# Fitting a nanobody to a helix-turn-helix protein

How do you grip a patch that is both greasy and charged? On this helix-turn-helix protein from Lachnospiraceae, a loop presents tyrosine, isoleucine and proline beside a helix bearing glutamate, arginine and histidine. A binder must cover the hydrocarbon without stranding polar groups that would otherwise face water.

Target sequence: MEESGGTTEKIGERIYKQRKRKRLTQQELADKMYIPKSTISAYENNKVDIKGSVITELSRHLETTPNYLLGYETSNNSFVNEALELLQSIKDEKVQEILIVQIKTITNKLEDTEERRRLHG

Starting nanobody: QVQLVESGGGSAQPGGSLRLSCAVSGSISNIRALGWFRQAPGKQRELVARIYVLLDVPNYADSVKGRFTISRDNGWNTVYLQSNSLKPEDSAVYYCNVAVRIGGTIDYESYWGQGTQVTVSS

Structure prediction before any mutation:
Amino acid sequence: MEESGGTTEKIGERIYKQRKRKRLTQQELADKMYIPKSTISAYENNKVDIKGSVITELSRHLETTPNYLLGYETSNNSFVNEALELLQSIKDEKVQEILIVQIKTITNKLEDTEERRRLHG
Amino acid sequence: QVQLVESGGGSAQPGGSLRLSCAVSGSISNIRALGWFRQAPGKQRELVARIYVLLDVPNYADSVKGRFTISRDNGWNTVYLQSNSLKPEDSAVYYCNVAVRIGGTIDYESYWGQGTQVTVSS
């Protein structure tokens, strides 16, 4: 049976997928980024390492993140994902501020509870 | 703002050489391309040569490959075009051009010099 196939994808394949999602040809992406088309092709075929500054530019032009392109997971559960969606729907700056204060209060309270447990245990 | 000043234009004989210079001043930290375009009477402005700054690599129009060389100083304050083996069809107004990225966007602004005439005798 195959090992988990999710870890065999390289950055070139992820660049290709995002370029295709944006309906861009390699030439169009290269023009937007002011780099040679042959360089985009080399990146997508995993022929060369990609400078960090270029990964940032690729992320901007492809409307994705450096973490996605690099294959680095940053979210680990559905709670975080749902929280992000809810928070993004809240546009009022005063409400945002209140929510941040409440989240800080809760996290400080949880940290204080854990510290007391360690000290008495 | 970016300001561009060309120099080095003039007249040449066929087979001769000219060296164009473009002084670049102002806010140069977001430049992504700089180089040269040209426009002959009755024709559209066309790329001659430019440097892609992100990777520091040149790009040349096919009509000038092997005859023209683009270069720059270490500070990106001056870009040069060494134009060798000149032909009458190289006669045009040559414009320095810089593409500058707008802040944190993916959009670019183009800045153009006033142009310098290159005339190659027939």
């Amino acid at each position: 049976m195959e090992e988990s196939g999710g870890t065999t994808e390289k950055i070139g394949e992820r660049i290709y997928k995002q370029r295709k999602r944006k309906r861009l040809t390699q030439q169009e992406l290269a023009d937007k980024m002011y780099i040679p088309k042959s360089t985009i092709s080399a990146y997508e075929n995993n022929k060369v390492d990609i400078k960090g500054s270029v990964i940032t530019e690729l992320s901007r032009h492809l409307e994705t993140t450096p973490n996605y392109l690099l294959g680095y997971e940053t979210s680990n559960n559905s709670f975080v994902n749902e929280a992000l969606e809810l928070l993004q729907s809240i546009k009022d700056e005063k409400v945002q501020e209140i929510l941040i204060v409440q989240i800080k209060t809760i996290t400080n309270k949880l940290e204080d509870t854990e510290e007391r447990r360690r000290l008495h245990g | 703002q970016v300001q561009l000043v060309e120099s080095g234009g003039g007249s040449a004989q066929p087979g001769g050489s000219l060296r164009l210079s473009c002084a670049v001043s102002g806010s140069i930290s977001n430049i992504r391309a700089l180089g040269w375009f040209r426009q002959a009477p009755g024709k559209q402005r066309e790329l001659v040569a430019r440097i892609y700054v992100l990777l520091d690599v040149p790009n040349y129009a096919d009509s000038v490959k092997g005859r023209f060389t683009i270069s720059r100083d270490n500070g990106w304050n001056t870009v040069y075009l060494q134009s060798n083996s000149l032909k009458p069809e190289d006669s045009a107004v040559y414009y320095c051009n810089v593409a500058v990225r707008i802040g944190g966007t993916i959009d670019y602004e183009s800045y153009w010099g006033q142009g310098t005439q290159v005339t190659v005798s027939s």

All structures and binding outcomes here are computed predictions, not measurements. Numbering runs sequentially along each chain, rather than by an antibody scheme. Each design is compared with the parent sequence, the best so far, and CDR1 to CDR3 are the nanobody's binding loops.

## p.Tyr108Gln

In CDR3, Tyr108 rests on the target's Tyr34 and hydrogen-bonds to its Lys32 backbone. Can glutamine stand in?

Result: Computed binding holds steady, and the parent sequence stays. Gln108 keeps both interactions, so a ring seems optional here.

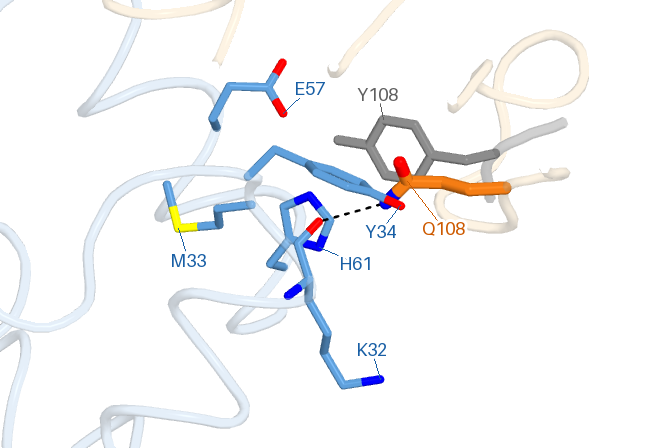
The p.Tyr108Gln mutation near target Lys32 and Tyr34, with the old side chain gray, the new one orange and target residues blue. Dashes in these pictures mark polar contacts in a single prediction; the discussion ignores those that don't recur across predictions.

## p.Tyr52Asn

Tyr52 in CDR2 lies across the target's Tyr34, Ile35 and Pro36. What does asparagine do there?

Result: Computed binding drops sharply, and no reliable binding arrangement emerges. A small amide probably cannot cover this hydrophobic loop as a ring does.

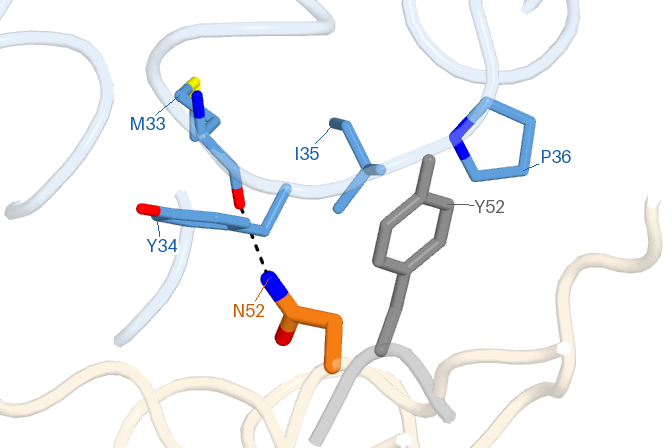
The p.Tyr52Asn mutation beside target Tyr34, Ile35 and Pro36.

## p.Leu55Val

CDR2's Leu55 touches the target's Ile35 and Thr39. How does the shorter valine compare?

Result: The calculation favors it, and this becomes the parent sequence. Val55 touches only Ile35, but the binder's Leu54 gains a backbone hydrogen bond to target Lys51, and its Arg101 now leans on target Glu57. Less bulk may let the loops settle closer.

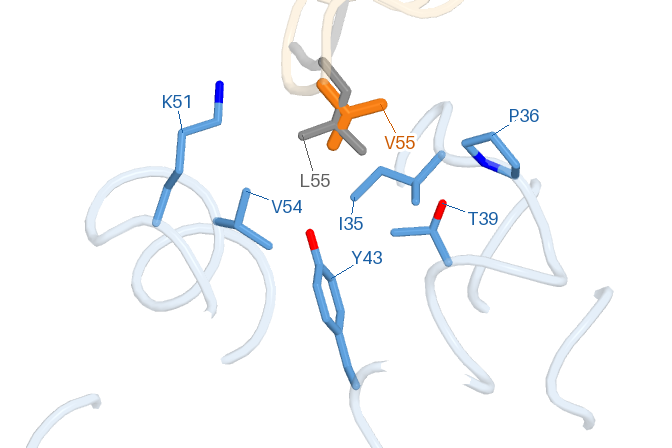
The p.Leu55Val mutation near target Ile35, Thr39 and Lys51.

## p.Val55Leu and p.Tyr108His

Val55 contacts target Ile35, while Tyr108 meets target Tyr34 and hydrogen-bonds to the target's Lys32 backbone and His61. What if leucine returns alongside a histidine?

Result: Computed binding barely moves, so neither mutation is kept. Leu55 also reaches target Thr39 and Val54, while His108 retains only Tyr34. The bond to target Lys51 disappears, as does the binder's Arg101 packing. Opposing effects could be cancelling.

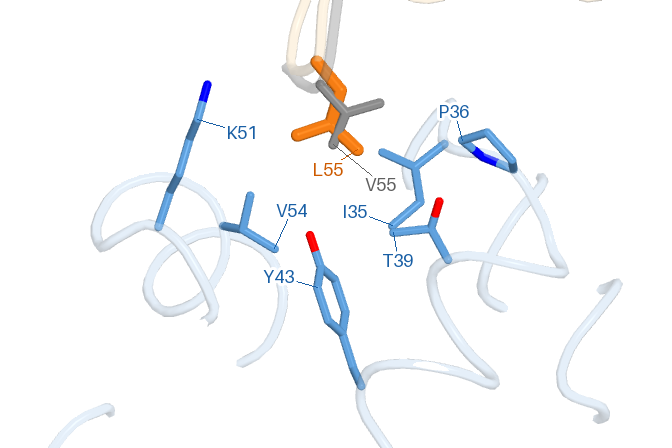
The p.Val55Leu mutation near target Ile35, Thr39 and Val54.

## p.Arg32His and p.Leu54Trp

CDR1's Arg32 touches target Tyr34 and forms a salt bridge with target Glu57. Leu54 in CDR2 nestles among the target's Ile35, Ser53, Val54 and Glu57. How do histidine and tryptophan fare?

Result: The pair is strongly disfavored by the calculation, and its placement is uncertain. Mostly neutral histidine would weaken the salt bridge, and tryptophan may be too bulky. Either could be responsible.

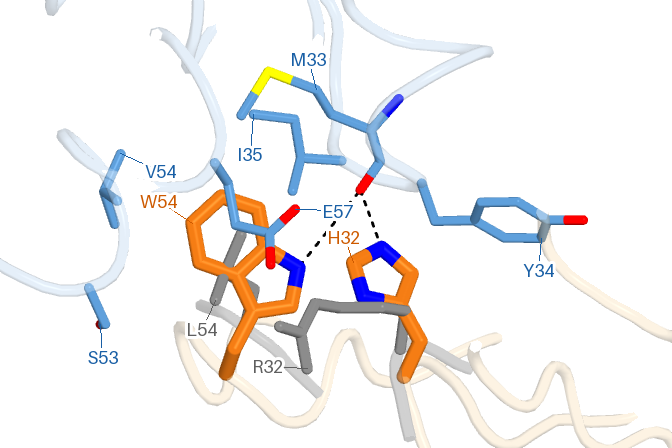
The p.Arg32His and p.Leu54Trp mutations near target Tyr34, Ile35 and Glu57.

## p.Ala33Met and p.Leu54Ser

Ala33 in CDR1 sits against target Tyr34, and Leu54 covers target Ile35 and nearby residues. What happens when one grows and the other shrinks?

Result: This design is expected to reduce affinity greatly, and it finds no convincing position on the target. Methionine may crowd Tyr34, serine may leave Ile35 uncovered, or both.

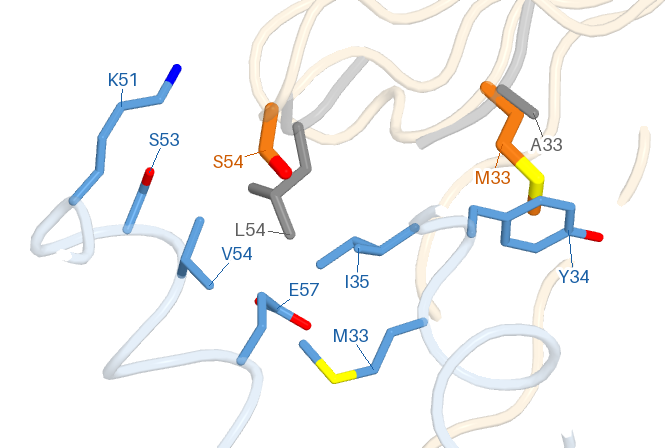
The p.Ala33Met and p.Leu54Ser mutations overlaid on the earlier pose, near target Tyr34 and Ile35.

## p.Arg32Tyr and p.Tyr52Lys

Arg32 pairs with target Glu57, and Tyr52 spans the target loop from Tyr34 to Pro36. Can the ring and positive charge trade places?

Result: Computed binding goes far down, with no dependable model of the complex. Tyrosine cannot form the salt bridge, and lysine would bring charge to a greasy surface, so both are suspects.

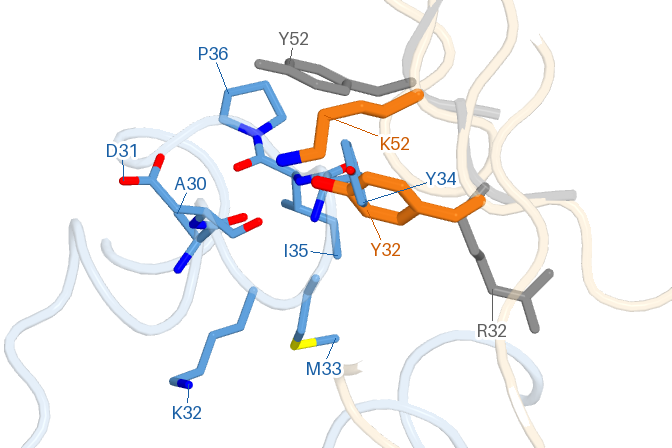
The p.Arg32Tyr and p.Tyr52Lys mutations overlaid on the earlier pose, near target Tyr34, Ile35 and Pro36.

## p.Ala99Ile and p.Ile106Thr

Within CDR3, Ala99 touches target Tyr34, and Ile106 lies against the target's Arg60 and His61. How do isoleucine and threonine do, respectively?

Result: Together they are expected to enhance affinity, and both enter the parent sequence. Their partners are unchanged. Ile99 may cover Tyr34 more fully, and Thr106 may better suit its polar surroundings, but the credit cannot be divided.

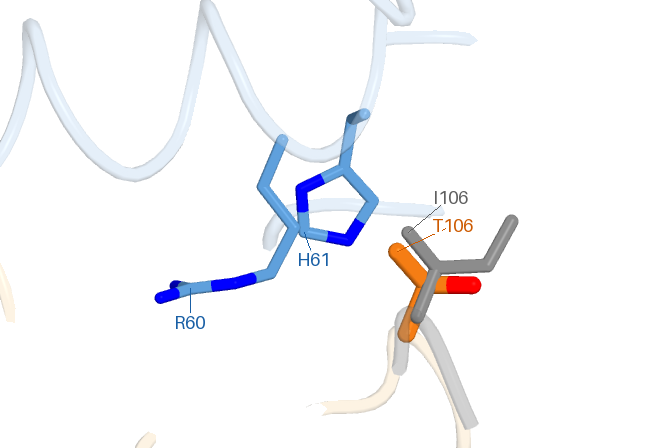
The p.Ile106Thr mutation beside target Arg60 and His61.

## p.Tyr52Gln and p.Leu54Arg

Tyr52 and Leu54 both contact target Ile35, and Leu54 also meets target Glu57. Could glutamine and arginine serve instead?

Result: The mutations are expected to hurt badly, and the prediction settles on no clear pose. Arginine could in principle pair with Glu57, but stripping hydrophobic cover from Ile35 probably costs more.

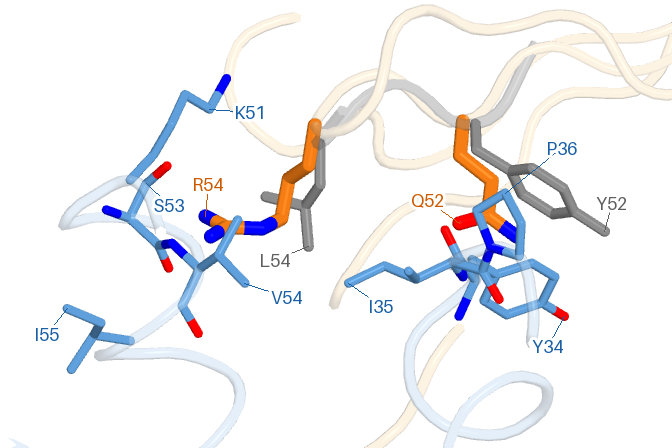
The p.Tyr52Gln and p.Leu54Arg mutations overlaid on the earlier pose, near target Tyr34, Ile35 and Pro36.

## p.Thr105Tyr

Thr105 in CDR3 only grazes target Arg60. What does tyrosine's longer reach do?

Result: Computed binding goes down. Tyr105 lies against the target's Arg60 and His61, with hydrogen bonds to His61 and Glu63. However, the binder's Arg101 and Thr106 stop packing against Arg60, and Arg101 against target Glu57. The new ring may displace useful neighbors.

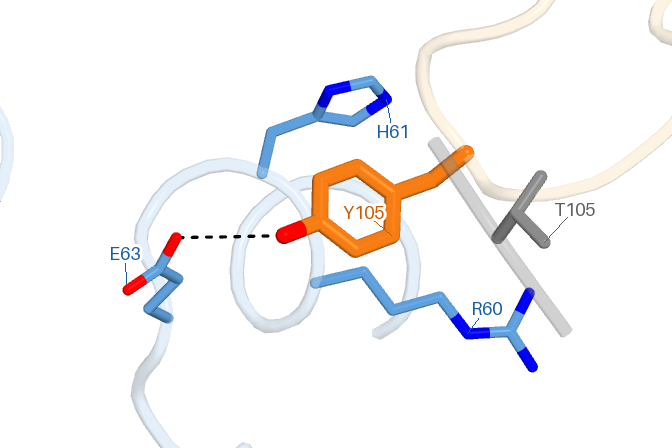
The p.Thr105Tyr mutation near target Arg60, His61 and Glu63.

## p.Tyr52Asn and p.Val57Ile

CDR2's Val57 shares target Pro36 with Tyr52. Does an isoleucine at 57 change how asparagine fares at 52?

Result: The calculation heavily disfavors this design and cannot place it with confidence. Asn52 alone caused a similar drop, so little can be concluded about Ile57.

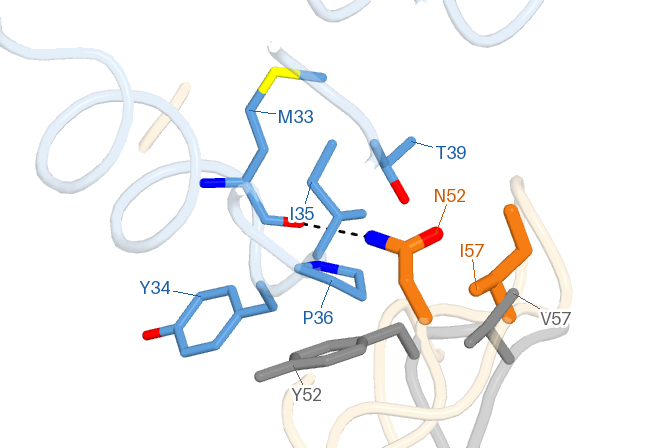
The p.Tyr52Asn and p.Val57Ile mutations near target Tyr34, Ile35 and Pro36.

## p.Tyr108Phe

Tyr108 still contacts target Tyr34 and hydrogen-bonds to the target's Lys32 backbone and His61. Does its hydroxyl matter?

Result: Removing it is expected to reduce affinity. Phe108 touches Lys32 and Tyr34 but makes neither hydrogen bond. His108 also lacked those bonds with no net penalty in its paired design, so the problem may be a wholly nonpolar ring beside polar groups.

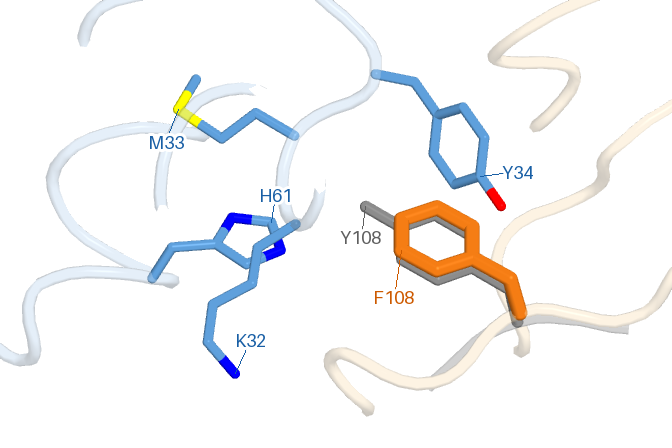
The p.Tyr108Phe mutation near target Lys32, Tyr34 and His61.

## p.Arg32Ile

Arg32 both contacts target Tyr34 and pairs with target Glu57. How does an uncharged isoleucine perform?

Result: The mutation is disfavored by the calculation. Ile32 keeps Tyr34 but loses the salt bridge, the likeliest cause. Gains elsewhere, including a backbone hydrogen bond between binder Gly104 and target Arg60, apparently do not compensate.

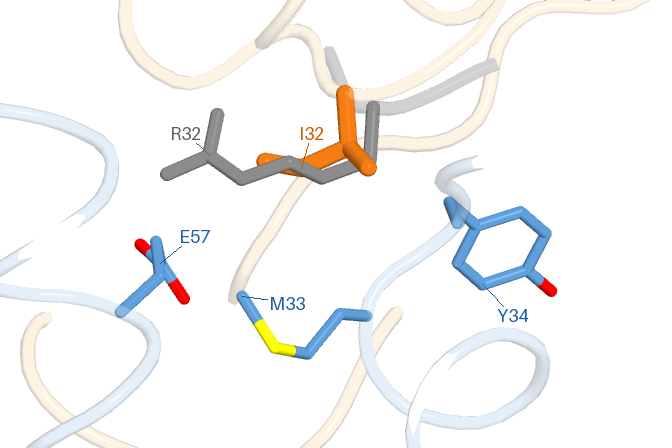
The p.Arg32Ile mutation near target Tyr34 and Glu57.

## p.Val57Ile and p.Tyr108Thr

Val57 rests on target Pro36, while Tyr108 contacts the target's Lys32, Tyr34 and His61. What follows from enlarging the first and shrinking the second?

Result: Computed binding goes up, giving a new parent sequence. Ile57 stays on Pro36, and Thr108 keeps Tyr34 without either hydrogen bond. Isoleucine may cover the proline better, and small, polar threonine may fit comfortably, but neither is tested alone.

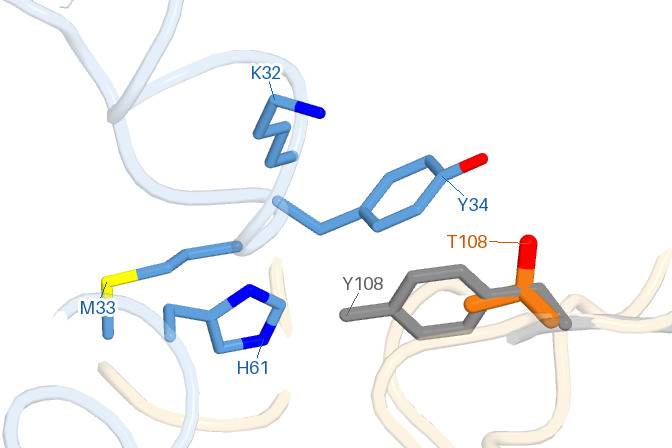
The p.Tyr108Thr mutation near target Lys32, Tyr34 and His61.

## p.Tyr52Phe

Tyr52 continues to cover the target's Tyr34, Ile35 and Pro36. Does this tyrosine need its hydroxyl?

Result: Predicted affinity is essentially unchanged, and the parent sequence keeps tyrosine. Phe52 touches the same residues, suggesting that the ring does the work.

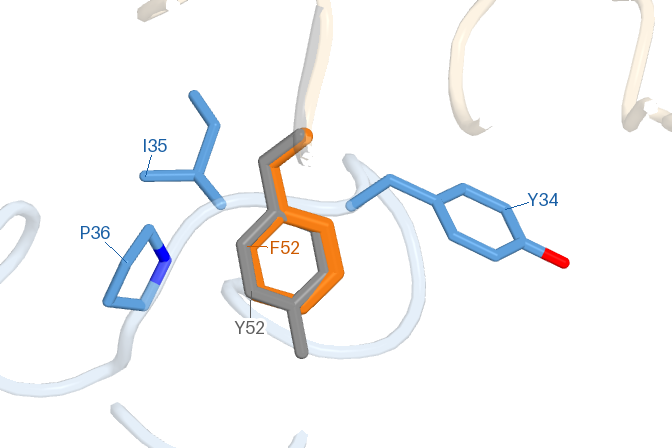
The p.Tyr52Phe mutation beside target Tyr34, Ile35 and Pro36.

## p.Ile31Leu and p.Thr106Leu

Ile31 in CDR1 has no consistent target contact, while Thr106 meets the target's Arg60 and His61. What does leucine do at both positions?

Result: The calculation shows no real preference, so the parent sequence stands. Leu31 likewise finds no steady partner, and Leu106 keeps threonine's contacts, although binder Arg101 stops packing against target Glu57. Position 106 apparently need not be polar.

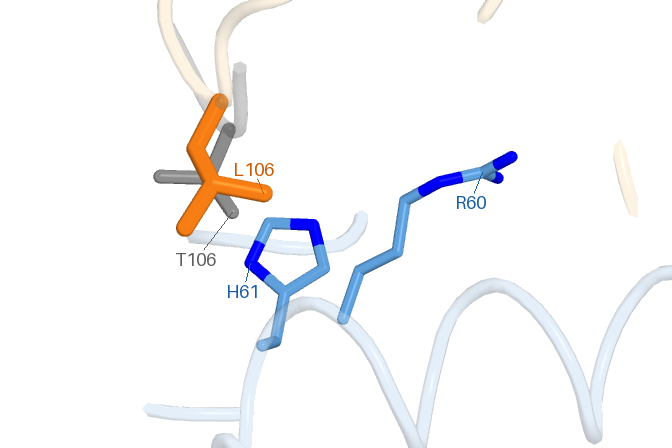
The p.Thr106Leu mutation beside target Arg60 and His61.

## p.Thr106Gln

Thr106 sits against the target's Arg60 and His61 without hydrogen-bonding to them. How does glutamine's amide compare?

Result: The mutation is expected to hurt. Gln106 adds a hydrogen bond to His61, but binder Arg101 loses its packing against target Glu57 and Arg60. The longer polar side chain may unsettle CDR3, though similar losses accompanied no net change earlier, so contacts alone do not explain this.

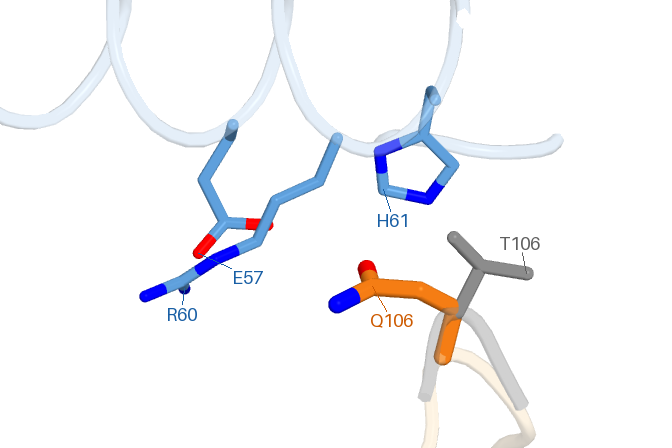
The p.Thr106Gln mutation near target Glu57, Arg60 and His61.

## What this target wants

The best design carries p.Leu55Val, p.Val57Ile, p.Ala99Ile, p.Ile106Thr and p.Tyr108Thr. Its computed binding is far above the starting nanobody's, though the modelled interface is only moderately certain.

Final sequence: QVQLVESGGGSAQPGGSLRLSCAVSGSISNIRALGWFRQAPGKQRELVARIYVLVDIPNYADSVKGRFTISRDNGWNTVYLQSNSLKPEDSAVYYCNVIVRIGGTTDTESYWGQGTQVTVSS

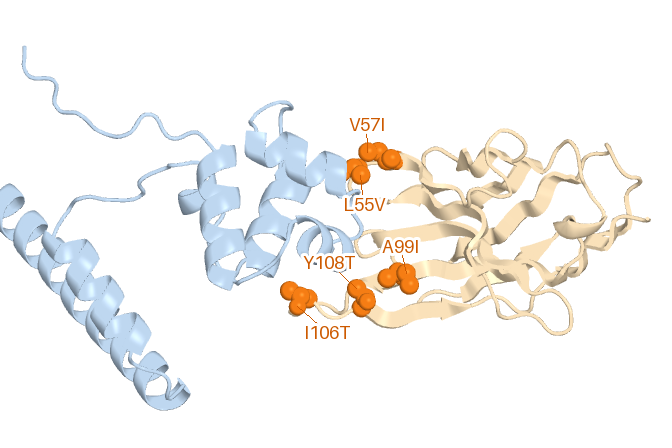
The whole final complex, with the target pale blue, the binder pale orange and side chains that differ from the start as orange spheres.

Above all, the predictions favor hydrophobic cover for the target's Tyr34, Ile35 and Pro36. On the binder, that means an aromatic ring at 52, leucine at 54 and compact valine at 55. Isoleucines at 57 and 99 also appear suitable, though each arrived with another mutation. The binder's Ala33, Arg50 and Thr108 complete the surroundings of Tyr34, and position 108 accepts several side chains with a polar group.

Along the target's helix, the predictions favor keeping the binder's Arg32 paired with Glu57. Binder Arg101 forms another salt bridge there despite the nearby positive charge of target Arg60, but is never varied. Threonine or leucine at binder position 106 suits the target's Arg60 and His61.

The calculation disfavors replacing the ring at binder position 52 with an amide or a charge, and every paired design that replaces Leu54 also fares badly. It likewise argues against Phe108, and against Tyr105 and Gln106, whose added hydrogen bonds come with lost packing nearby.